The target is toxin Aah6 from Androctonus.

Target sequence: GRDGYVVKNGTNCKYSCEIGSEYEYCGPLCKRKNAKTGYCYAFACWCIDVPDDVKLYGDDGTYCSS

Starting nanobody, numbered sequentially along the chain: EVQLVESGGGLVQPGGSLRLSCTASGMISSKDVIGWYRQAPGNQRELAATITGRGITKYADSVKGRFTISRDKNTVYLQMNSLKPEDTAVYYCHLFRPRRGGLPDHYWGQGTQVTVSS

The predicted pose of the binder on its target:
């Protein structure tokens, strides 16, 4: 698995978050993406040990459009 | 194992300026996120400003346009302009250190007092 920012389905957009509430939001989010867990890093959810078939921010450029 | 030392606090009149410094005892990596939090009496500690190792900054709405965070090597600065009485607080330096495959580390300084009063 890889560590990285997961993106919203069908986009290249990260999930925004605030430092201080990272386990309530990013942890469950990352687990829904089959990662081990996650936390808020530089204002976006960073997931730990993400499956190789899950897209991460940067895999398809860095431009985000919703 | 990282020690953070704040300096630069003091008493200033409304409209004045102060520059806070935070020096880390160890190396600050490009992956670290460093910031300033503040806590007024009776309130919870709140974020004022952060800067990433790549230079990306974020500010609380209450300080945007008045505060500027910057970094030079192991020292992070907070330039506070147009100070208001509501900026009175203890300001804490904070270092967020991500870890490969694990949960991050958090380090805090002991704080420096900023008092804005006529």

Every structure here is predicted, and every outcome comes from a computed interface score rather than a measurement.

The first step, T50S in CDR2 with P98L/L103R in CDR3, gives a far poorer predicted binder. In the starting nanobody, T50, P98 and L103 rest against the target aromatics F43, Y41 and Y23, respectively. The variant cannot be placed reliably, so its contacts are unknown, although losing a methyl group, a rigid ring and a hydrophobic leucine could disturb this packing. The starting sequence remains the working design.

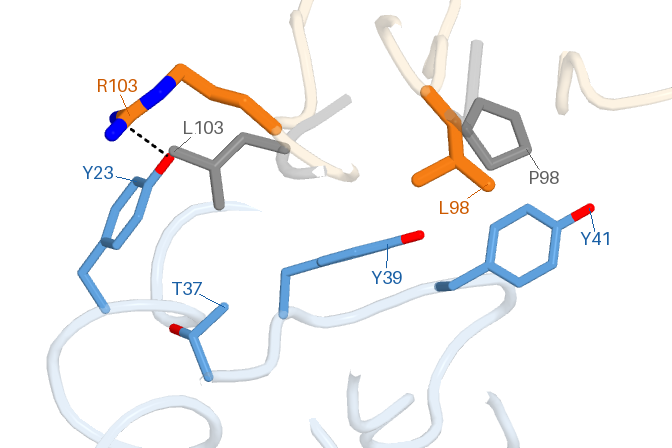
P98L/L103R near target Y23, T37, Y39 and Y41, with old side chains gray, new ones orange and target residues blue. Here and below, any dashes link polar atoms that lie close in one sampled model; some don't hold up in repeat predictions, and the text doesn't count them.

F96Y/G101S/P104F, all in CDR3, is far inferior by the score. Binder F96 originally lies against target Y39 and Y41, P104 meets Y39, and the G101 backbone hydrogen-bonds to target D3. No dependable pose emerges for the variant. Replacing both a glycine and a proline may change the shape the loop prefers.

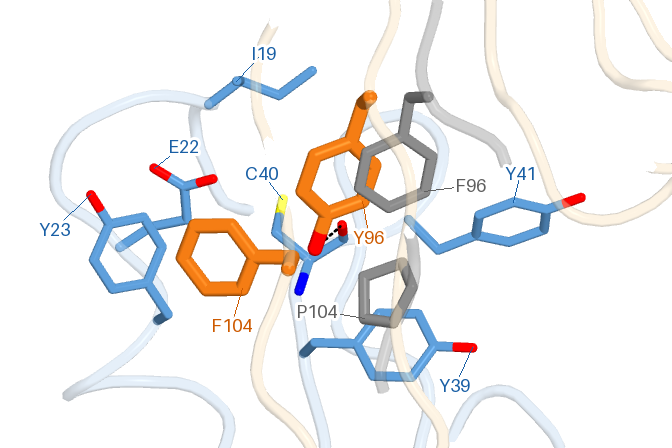
F96Y/P104F with target I19, E22, Y23, Y39, C40 and Y41.

With K58W/G102F/P104A, predicted binding is much poorer. Beforehand, K58 in CDR2 leans on target F43, while in CDR3 G102 grazes target Y39 and I48 and P104 sits against Y39. Two new aromatic rings may be hard to accommodate, but the variant's position is too uncertain to tell.

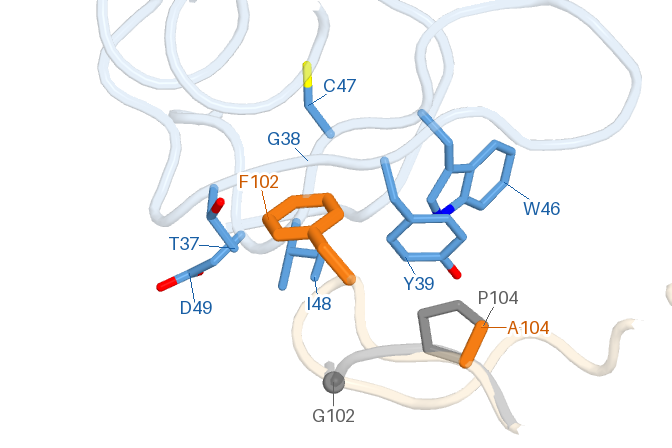
G102F/P104A laid onto the earlier pose, near target Y39, W46, I48 and D49.

The CDR3 substitutions G101L/G102I/L103F are inferior by the score and leave the binding mode unresolved. This stretch had supplied the backbone bond to target D3 and the leucine contact with target Y23. Glycine allows backbone angles that leucine and isoleucine resist, which is one possible cost.

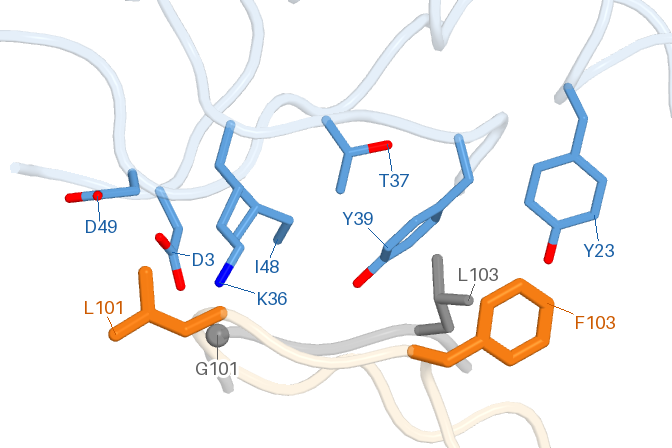
G101L/L103F near target D3, Y23, Y39, I48 and D49.

T50N/R100Y/G101R makes a better predicted binder. In CDR3, R101 keeps the backbone bond to target D3, adds a hydrogen bond to the backbone of target G1, and forms a salt bridge with target D49. A long, positive side chain plausibly suits this acidic patch, though its effect is not isolated. Binder Y100 packs against D3, which R100 only brushed, and N50 in CDR2 retains target F43. Elsewhere, binder T52 gains contact with F43, and binder K58 forms a salt bridge with target E18. This becomes the working design.

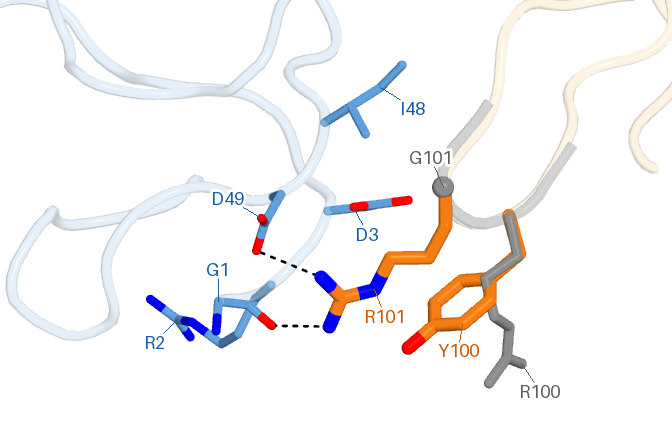
R100Y/G101R with target G1, R2, D3, I48 and D49.

K31T/F96L/Y100R is superior by the score and is carried forward. In CDR1, T31 preserves a hydrogen bond to target Y41 that uses the binder's backbone and so needs no lysine. In CDR3, the smaller L96 holds target Y39 and Y41 but gives up target I19, and the restored R100 only skims D3.

The surroundings shift too. Binder V33 and Y37 lose their contacts with I19 as framework L47 takes it up, binder L103 settles against target I48, and the backbone bond to D3 passes from binder R101 to G102. The gain may reflect this overall reseating.

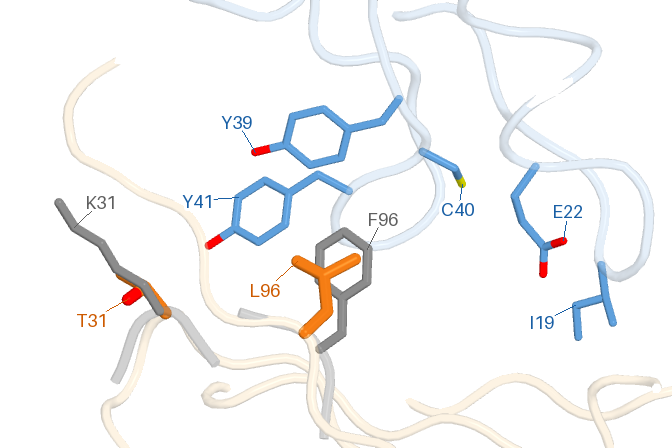
K31T/F96L with target I19, E22, Y39, C40 and Y41.

T31W/T52L/P104M, one substitution in each CDR, yields a far poorer predicted binder with no trustworthy pose. In the working design, T31 bonds to target Y41, T52 fits against target A42 and F43, and P104 rests on target Y39. All three replacements are larger, so crowding is a possible cause.

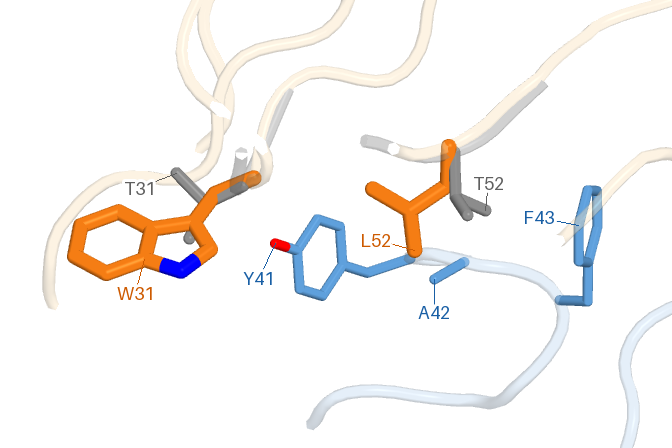
T31W/T52L laid onto the earlier pose, with target Y41, A42 and F43.

By the score, T57L/L103F/P104G is far inferior. T57 in CDR2 has only a glancing contact with target F43, whereas L103 and P104 in CDR3 cover target I48 and Y39. The new contacts cannot be established. Exchanging proline for glycine removes a packing surface and may loosen the loop.

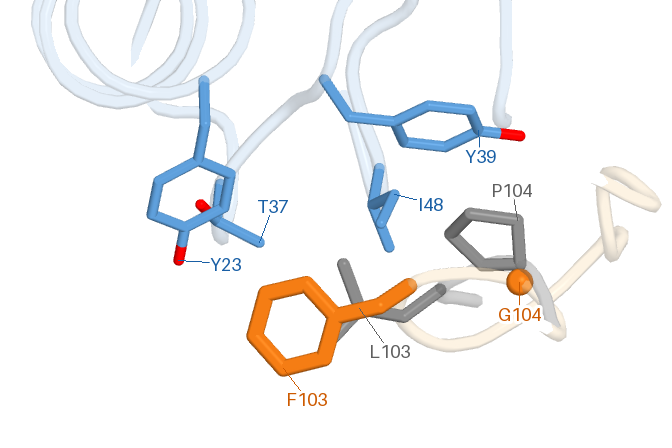
L103F/P104G laid onto the earlier pose, with target Y23, T37, Y39 and I48.

The CDR2 step N50T/T52Y/R54L produces a better predicted binder, which becomes the working design. Binder T50 meets target F43 just as asparagine did. Y52 lies against target A42, where threonine touched both A42 and F43, and binder position 54 has no persistent contact before or after. These contacts do not explain the improvement.

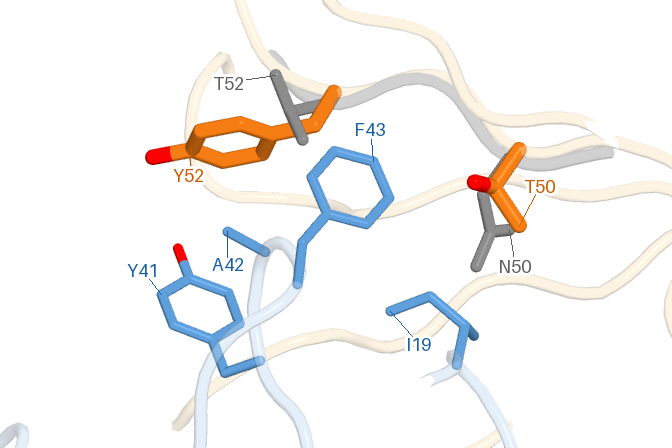
N50T/T52Y with target I19, Y41, A42 and F43.

I56F/K58R/P98F proves far inferior by the score. The CDR2 residues I56 and K58 both contact target F43 in the working design, and P98 in CDR3 lies against target Y41. Bulkier groups may fit these rings less well, although the prediction settles on no clear arrangement that would confirm this.

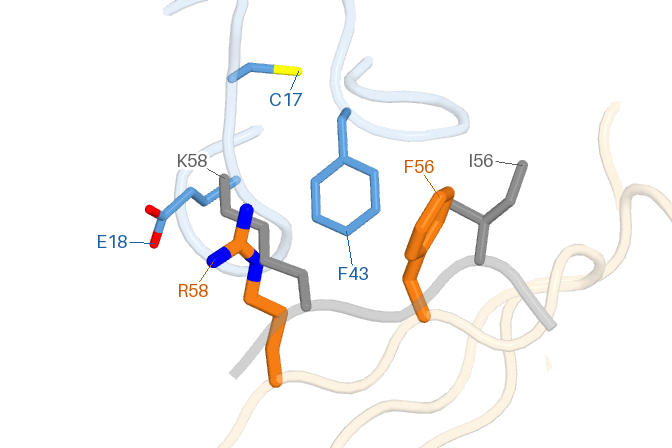
I56F/K58R with target C17, E18 and F43.

I34V/G53S/L96I gives a much poorer predicted binder, whose placement is uncertain. Neither I34 in CDR1 nor G53 in CDR2 consistently touches the toxin, but L96 in CDR3 contacts target Y39 and Y41. Isoleucine branches closer to the backbone than leucine and may fit there badly, or the other substitutions may alter how the loops are supported.

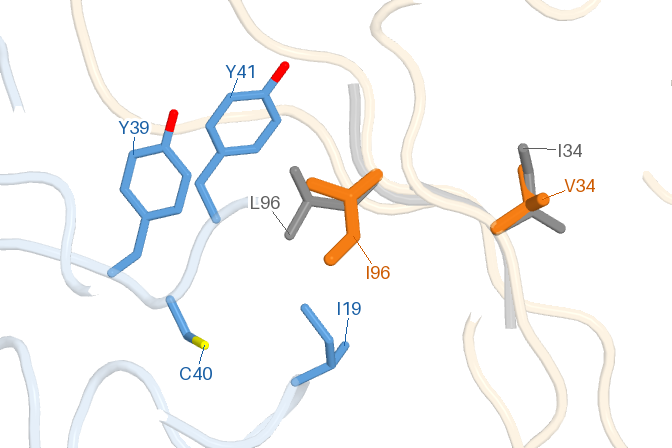
I34V/L96I laid onto the earlier pose, with target I19, Y39, C40 and Y41.

After T50L/P98I/R101N, the design is far inferior by the score. In the working design, R101 bonds to the backbone of target G1 and forms salt bridges with both D3 and D49, which a short, neutral asparagine cannot do. The binder's packing against target F43 and Y41, from T50 and P98, is also at stake. Without a reliable pose, the actual losses are unknown.

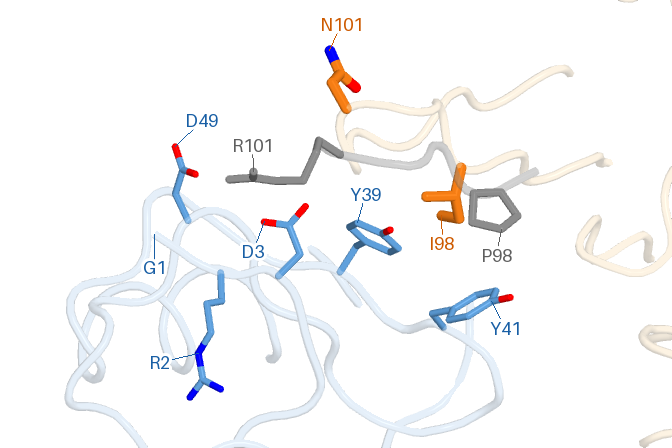
P98I/R101N with target G1, R2, D3, Y39, Y41 and D49.

Y52H/R100K/G102R is a poorer predicted binder. In CDR2, H52 keeps target A42 and adds packing and a hydrogen bond with target Y41. In CDR3, K100 stays as marginal to target D3 as arginine was, while R102 loses glycine's backbone bond to D3 and only grazes target Y39 and I48. Binder R101 regains a backbone bond to D3 but loses its packing and salt bridge there. The disruption around D3 may outweigh the histidine's new contacts.

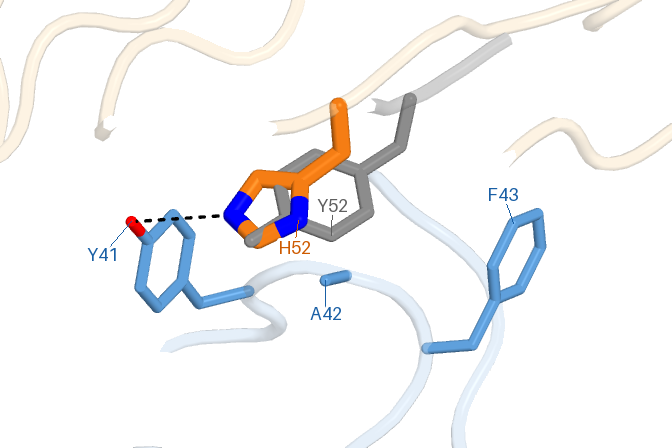
Y52H with target Y41, A42 and F43.

The CDR3 combination P98F/R101S/D105E is far inferior by the score, and no convincing complex is predicted. Binder D105 had no stable contact to lose. The likelier costs are removing the proline from beside target Y41 and the positive charge from beside target D3 and D49.

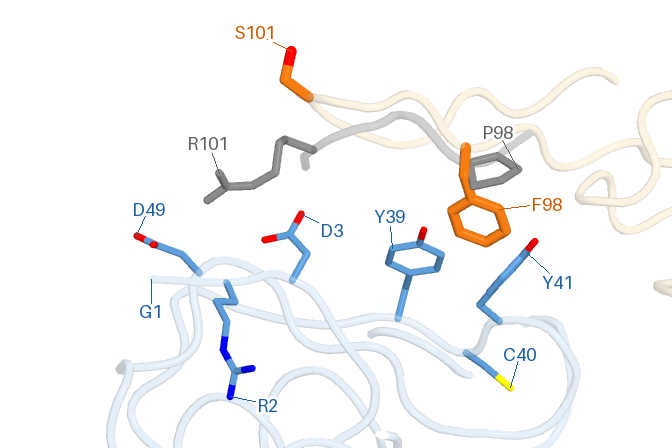
P98F/R101S laid onto the earlier pose, near target G1, D3, Y39, Y41 and D49.

Predicted binding is much poorer with T31F/T50V/P98H. In CDR1, F31 keeps the backbone bond to target Y41. In CDR2, V50 contacts target I19 instead of F43, which binder Y52 picks up. In CDR3, H98 hydrogen-bonds to target Y39 and packs against Y41 and W46, but binder L96 loses Y41. The added contacts may come at the expense of a better fit at positions 50 and 96.

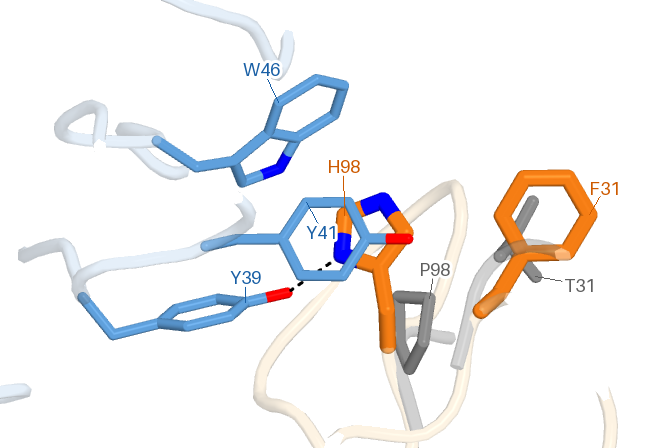
T31F/P98H with target Y39, Y41 and W46.

T50Y/Y52I/R100S is inferior by the score. Locally, little is lost: in CDR2, Y50 reaches target I19 as well as F43 and I52 keeps A42, while S100 in CDR3 still skims target D3. However, binder L96 parts from both target Y39 and Y41. A large ring at position 50 may hold that part of the interface open.

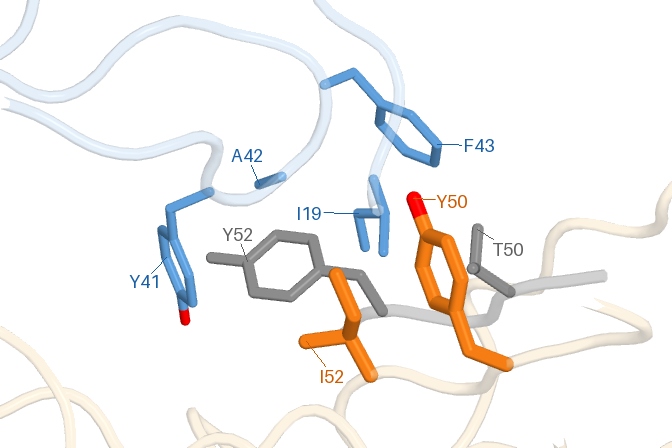
T50Y/Y52I with target I19, Y41, A42 and F43.

V33W/T50S/I56M makes a far poorer predicted binder, with a different pose. In CDR1, W33 keeps valine's partner, target Y41, adds A42 and hydrogen-bonds to target Y5. Both CDR2 positions leave target F43: S50 has no lasting contact, and M56 lies against target Y57 and Y63. Tryptophan may be too large for the original arrangement.

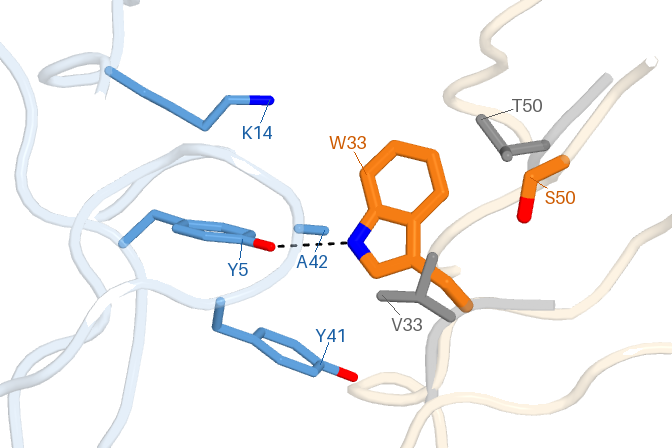
V33W/T50S with the old binder laid onto the new pose, beside target Y5, K14, Y41 and A42.

Y52T/L96F/R101G, which restores three starting residues, is far inferior by the score. Binder F96 still contacts target Y39 and Y41, but T52 hardly reaches target A42. G101 offers only a backbone bond to target D3 in place of arginine's salt bridges and bond to G1. Binder G102 also loses D3, and L103 loses target I48. The losses cluster around position 101, suggesting that arginine helps organize this part of CDR3.

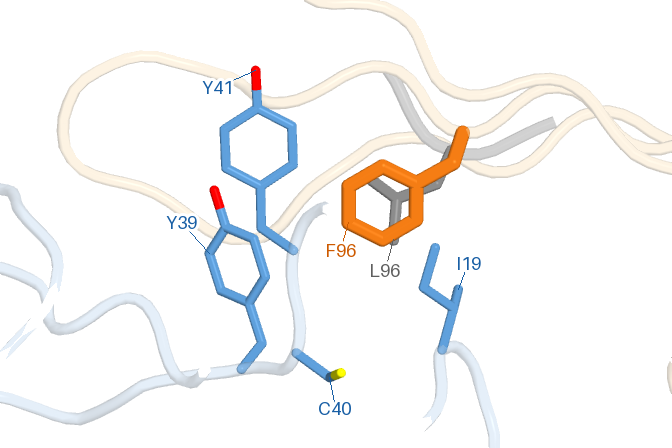
L96F with target I19, Y39, C40 and Y41.

The best design overall is the working design reached with N50T/T52Y/R54L. It differs from the start by K31T/T52Y/R54L/F96L/G101R and is a far better predicted binder, although confidence in its modelled interface is moderate.

Final sequence: EVQLVESGGGLVQPGGSLRLSCTASGMISSTDVIGWYRQAPGNQRELAATIYGLGITKYADSVKGRFTISRDKNTVYLQMNSLKPEDTAVYYCHLLRPRRRGLPDHYWGQGTQVTVSS

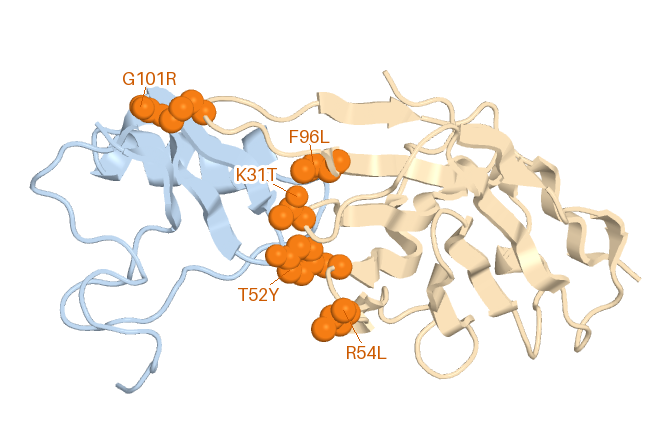
The whole final complex, with the target pale blue, the binder pale orange and side chains that differ from the start as orange spheres.

The predictions favor a binder that covers the toxin's aromatic residues and reaches its acidic pair. Because substitutions always come in groups, the preference at each position is an inference. For target Y39 and Y41, the favored partners are compact, nonpolar side chains (binder V33, L96, P98 and P104) and a backbone hydrogen bond from position 31. Target F43 is met by binder I56, K58 and a modestly sized threonine or asparagine at position 50. Binder Y52, L47 and L103 extend the packing to target A42, I19 and I48, respectively. For target D3 and D49, the predictions favor arginine at binder position 101, followed by a glycine whose backbone bonds to D3.

They disfavor variants that replace either proline at 98 or 104, remove R101, add a side chain at 102, or put large aromatics at 31, 33 or 50. Extra hydrogen bonds or contacts bring no predicted benefit in the variants that also lose the packing around the target's aromatic rings or the salt bridge to D3.